# Substitutions in a minibinder against a YtzH-like protein

The target is a YtzH-like protein from Scopulibacillus, and the site is a mostly helical surface with an adjoining loop.

Target sequence: MAFLVLSHQHQMNLIRDIINSHQSDGTARLAEFEQLYRSANSLITQQQANHQLNQTLQSISSYSEQAMNLNTYDGHLQNNKNNFQGWLDTLQ

Starting binder, 92 residues: SEVEEIIEEVAEVAEEVIEEFQENGEDDEDALFDKVIEKVEERLEELGIDPESEEYYKVIYALFRAMRRFKDDLSPEAFRATVGWILRAFFN

The binder's helix 2 meets the target around Arg29 and Leu30. From helix 3, Tyr57 rests on target His10, Phe64 sits between target Leu14 and Ala31, and Arg65 and Arg68 pair with acidic target residues.

All structures and effects here come from computational prediction, not measurement. Substitutions always refer to the binder.

## Step 1

Against the starting design, the combination of D34E, E45I, Y56L and F64L is predicted to lose on binding. Leu64 trades target Leu14 for Ile18, and Leu56 lets go of target Leu4. Binder Asp30 and Glu54 also lose hydrogen bonds. New packing, including Ile45 on target Val5, apparently cannot compensate.

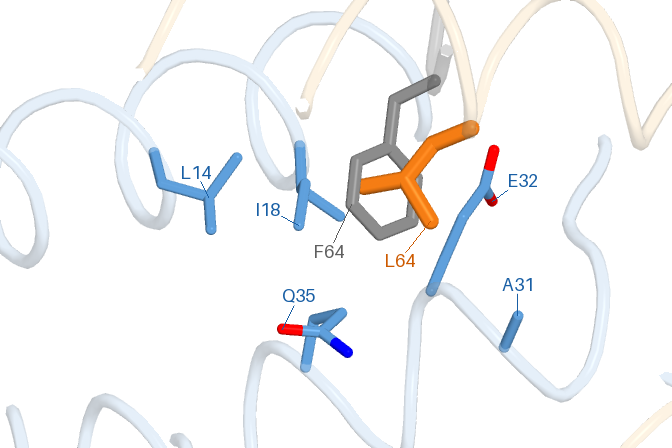
F64L near target Leu14 and Ile18, with the old side chain gray, the new orange and target residues blue. Each close-up shows one of several predicted models, with close polar atoms joined by dashes; only those that persist from model to model count as bonds in the text.

## Step 2

After D30N, E41Q, E52Y and Y57M, the binder is expected to bind far more loosely. It has no reliable placement, so only the old contacts offer clues. Asp30's hydrogen bonds to target Tyr73 and the Leu30 backbone may suffer, as may Tyr57's packing on target His10.

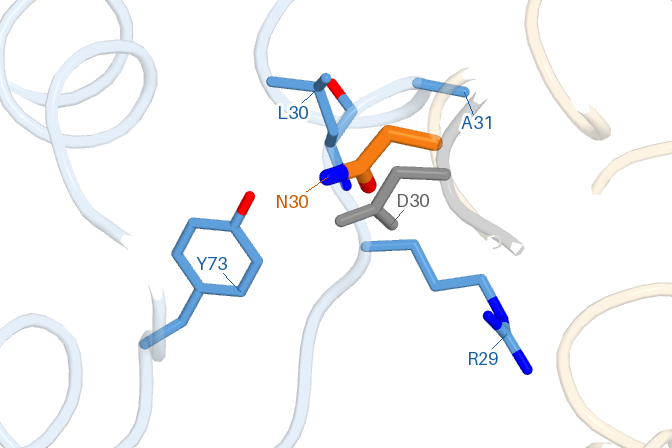
D30N overlaid on the earlier pose, near target Leu30 and Tyr73.

## Step 3

Taken together, Y57E, I60S, F64L and R68K appear to strongly disfavor predicted binding, and the pose is uncertain. Two aromatic rings disappear, and lysine probably cannot reproduce the network that Arg68's broad guanidinium group forms with target Asp25, Thr27 and Glu32.

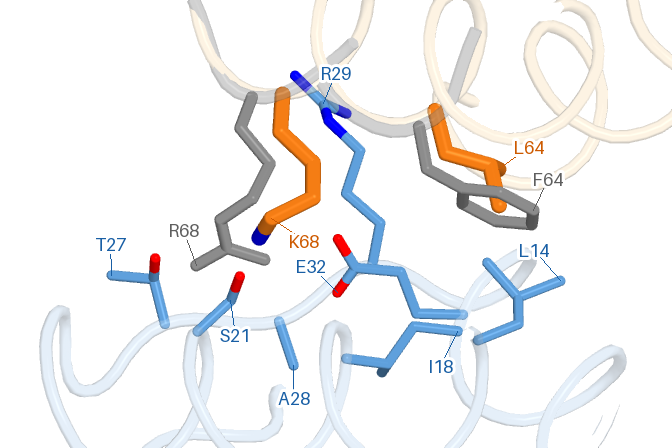
R68K and F64L overlaid on the earlier pose, near target Leu14, Thr27 and Glu32.

## Step 4

The predicted verdict on E54A with I60K is improved binding. Ile60 only grazes target Leu14, whereas the longer, polar Lys60 hydrogen-bonds to target Gln35, despite the like charge of Arg38 nearby. Ala54 packs against target His10 in place of a hydrogen bond, and binder Glu41 gains a salt bridge to target Arg38. Either substitution could be responsible, and both enter the running best.

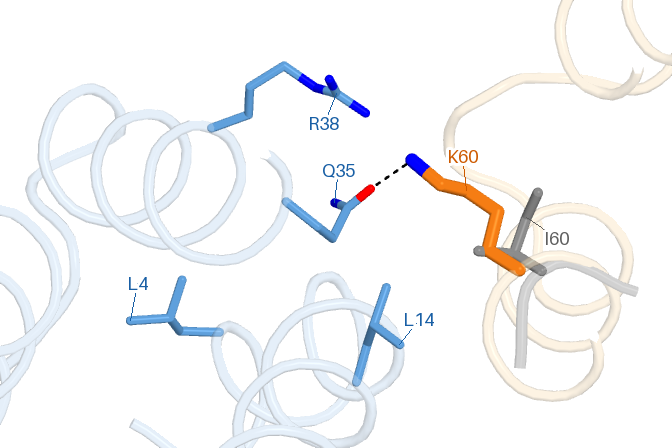
I60K beside target Leu14, Gln35 and Arg38.

## Step 5

When F33H, D34R, Y57K and Y61W are applied, contact with the target is expected to weaken sharply. No dependable pose emerges. Lys57 puts a charge where a ring covers target His10, Gln11 and Leu14, and the bulky Trp61 may fit poorly against target Asp17.

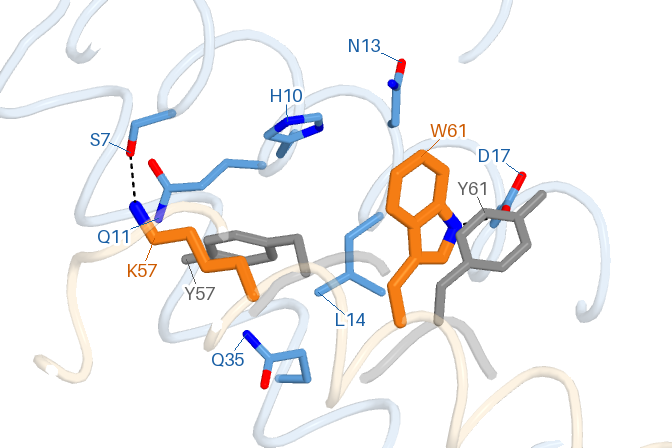
Y61W and Y57K near target His10, Leu14 and Asp17.

## Step 6

Against the running best, F33Y with I86D is predicted to lose on binding. Tyr33 keeps the packing on target Arg29, while binder Phe64 loses target Leu14. Position 86 makes no lasting target contact, so aspartate, a poor helix former, may act indirectly by unsettling helix 4.

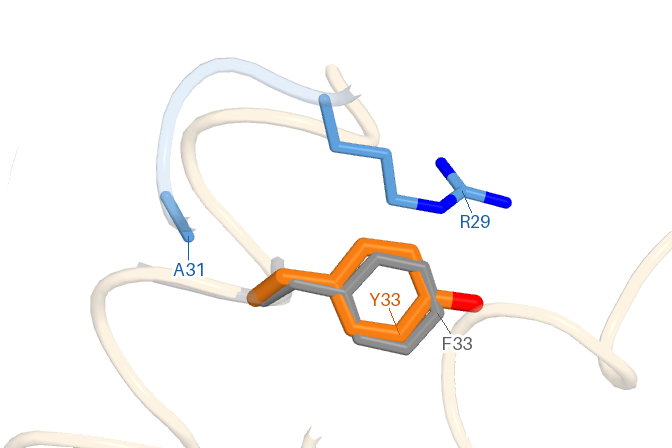
F33Y beside target Arg29 and Ala31.

## Step 7

After E41Q, K60R, F64L and R65N, the binder is predicted to bind much more loosely, with no trustworthy pose. Neutral amides cannot replace the salt bridges from Glu41 to target Arg38 and from Arg65 to target Asp17. Shrinking Phe64 may add to the cost.

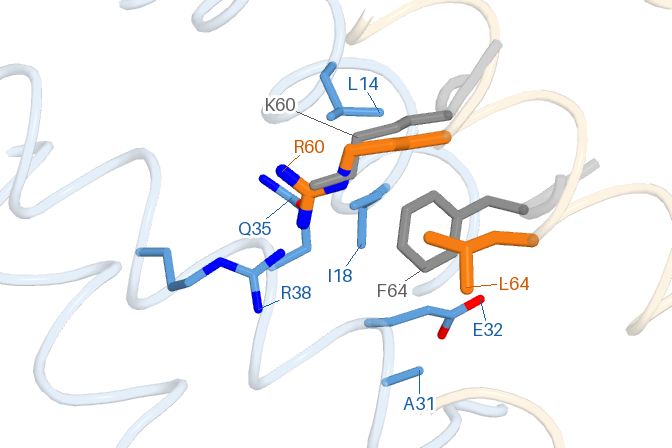
F64L and K60R overlaid on the earlier pose, near target Ile18, Gln35 and Arg38.

## Step 8

As a set, F33Y, Y57P, K60Q and R68P appear to heavily disfavor predicted binding. The complex is unresolved. Proline lacks a backbone hydrogen-bond donor, so two of them probably distort helix 3, besides removing Tyr57's ring and Arg68's salt bridges.

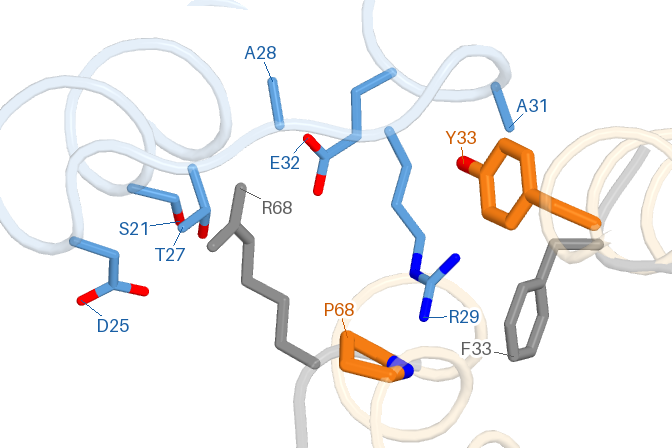
R68P and F33Y overlaid on the earlier pose, near target Asp25, Arg29 and Glu32.

## Step 9

The computed verdict on Y57N, K60Y, Y61T and F64W is greatly reduced binding, without a settled pose. Small polar residues at 57 and 61 plausibly leave target Leu14 uncovered, while tryptophan may overfill Phe64's niche.

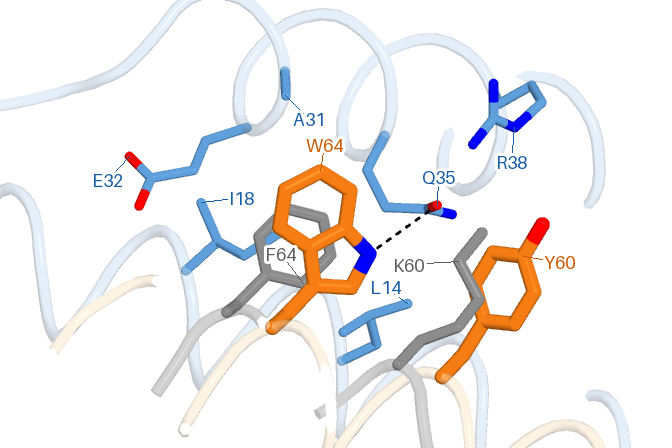
F64W and K60Y near target Leu14, Ile18 and Gln35.

## Step 10

When E29N and F70N are applied, modelled contact with the target should weaken. Binder Glu29 forms a salt bridge with target Arg29, which the shorter, neutral asparagine hardly reaches. Loop position 70 has no persistent contact in either form, so the lost charge pair is the likelier cause.

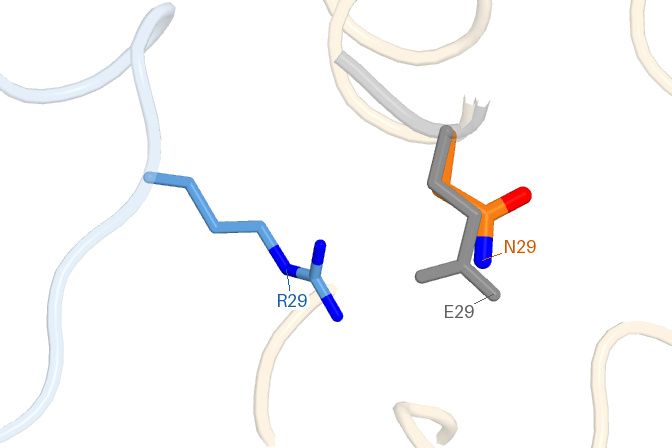
E29N beside target Arg29.

## Step 11

Against the running best, the set E29Q, F33P, Y57F and R65K is expected to lose heavily on binding. No credible pose is available to explain why. Suspects include the proline in helix 2 and the removal of both a charge and a ring facing target Arg29.

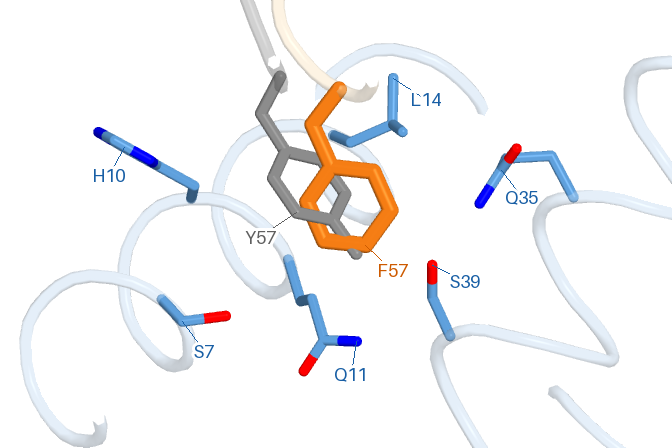
Y57F near target His10, Gln11 and Leu14.

## Step 12

After F33Y, Y57F, K58L and Y61L, the binder is predicted to bind more tightly, and all four join the running best. Tyr33 stays on target Arg29, and Phe57 on target His10 and Gln11. Leu61 gives up a hydrogen bond to target Asp17 but still packs against it and Leu14, while Leu58 brushes target His10.

A more hydrophobic helix 3 may suit this patch, though no substitution is isolated. The result also suggests that F33Y and Y57F are not the main problems in steps 6 and 11.

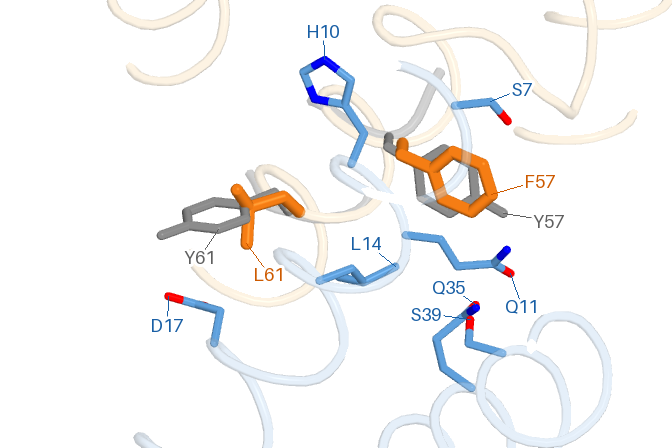
Y57F and Y61L near target His10, Gln11, Leu14 and Asp17.

## Step 13

Taken as a pair, E29N and K71R appear to strongly disfavor predicted binding. Arg71 gains a salt bridge from its loop to target Asp25, but Asn29 again forfeits the one to target Arg29. Salt bridges seem not to be interchangeable, although the contacts do not explain why this loss exceeds step 10's.

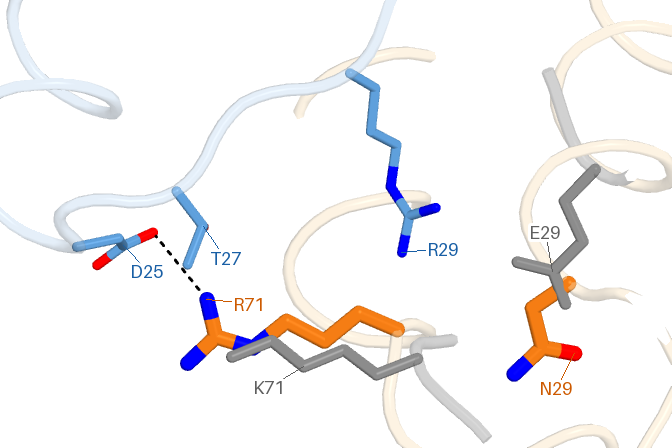
K71R and E29N near target Asp25, Thr27 and Arg29.

## Step 14

The predicted verdict on F64Y with K71S is sharply reduced binding, and the binder cannot be placed reliably. Lys71 only skims target Arg29, so suspicion falls on Tyr64, whose hydroxyl may be hard to accommodate near target Leu14, Ile18 and Ala31.

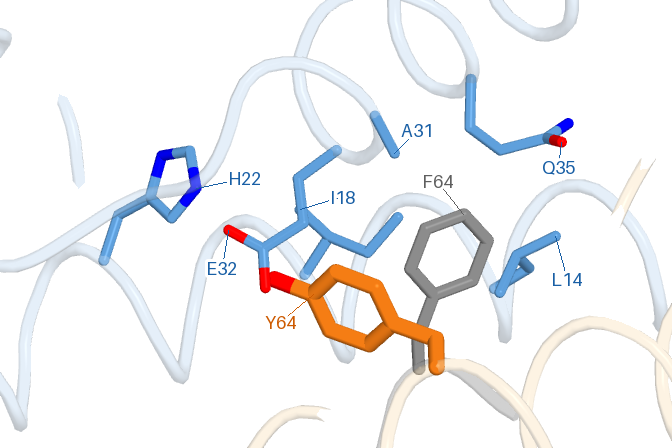
F64Y overlaid on the earlier pose, near target Leu14, Ile18 and Ala31.

## Step 15

With D34E, E41D, F57H and K71Y, contact with the target is expected to weaken greatly. The shorter Asp41 loses target Arg38, and binder Asp30 shifts from target Leu30 to Arg29. His57 still packs but is more polar, and binder Glu34 remains near the like-charged target Glu34. These costs may outweigh new packing by Tyr71 on target Arg29 and by binder Glu34 on target Leu30 and Ala31.

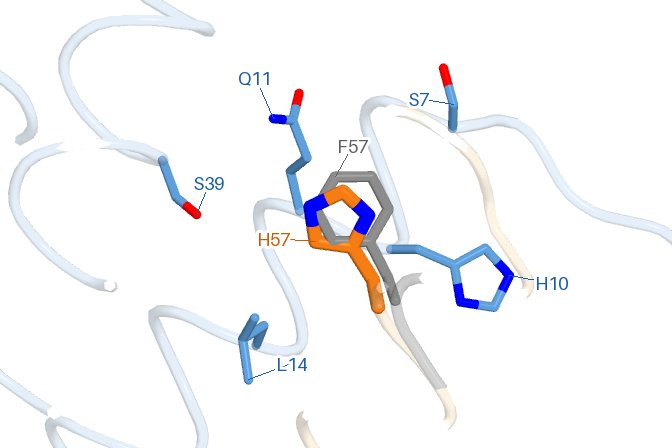
F57H near target His10, Gln11 and Leu14.

## Step 16

Against the running best, V36I with A62G is predicted to roughly tie on binding. Neither helical position engages the target steadily, before or after, which may explain the tolerance, although binder Asp30 loses its hydrogen bond to target Leu30. The pair is not carried forward.

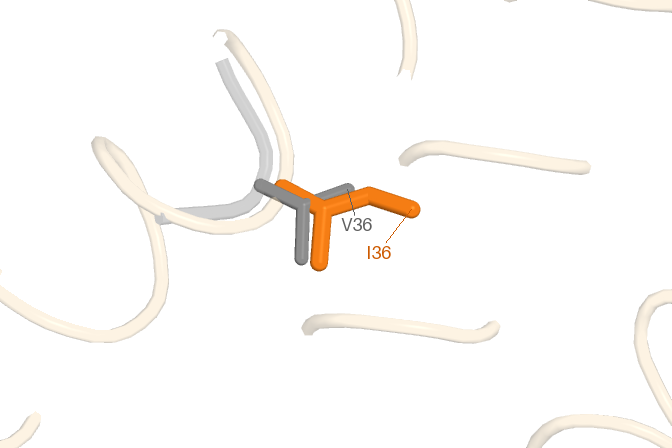
V36I, with no target residue close enough to draw.

## Step 17

After D30E, Y33Q, R65I and M67W, the binder is expected to bind far more loosely, and its position is uncertain. Ile65 cannot form a salt bridge with target Asp17, Gln33 offers target Arg29 no ring, and the longer Glu30 may misalign with the backbone of target Leu30.

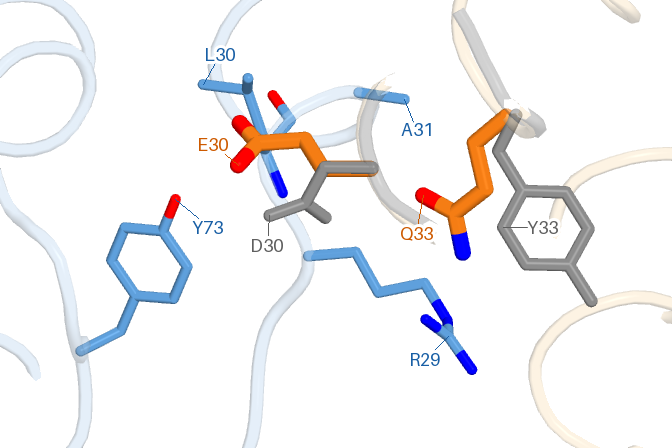
D30E and Y33Q overlaid on the earlier pose, near target Arg29 and Leu30.

## What this target wants

The best design comes from step 12 and carries F33Y, E54A, Y57F, K58L, I60K and Y61L. It has a confidently modelled interface and is predicted to bind far better than the start.

Final sequence: SEVEEIIEEVAEVAEEVIEEFQENGEDDEDALYDKVIEKVEERLEELGIDPESAEYFLVKLALFRAMRRFKDDLSPEAFRATVGWILRAFFN

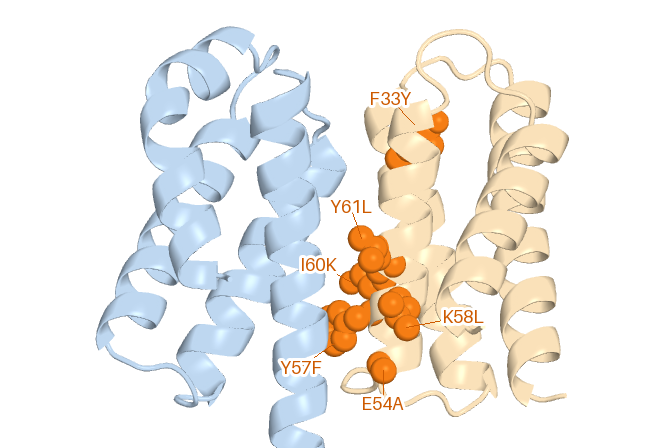
The final complex, with the target pale blue, the binder pale orange and substituted side chains as orange spheres.

On helix 3, the predictions favor a nonpolar strip: Ala54 and Phe57 on target His10, Leu61 on target Leu14, and Phe64 among target Leu14, Ile18 and Ala31. Basic residues border it, with Lys60 reaching target Gln35, Arg65 pairing with target Asp17, and Arg68 with target Asp25 and Glu32.

On helix 2, they favor glutamates at 29 and 41 for target Arg29 and Arg38, Asp30 against target Leu30, and phenylalanine or tyrosine at 33 against target Arg29.

They disfavor designs that neutralize these salt bridges, shorten Glu41, replace Phe64, make position 57 strongly polar or put proline in the interface helices. Because every step combines substitutions, each single-position preference remains an inference.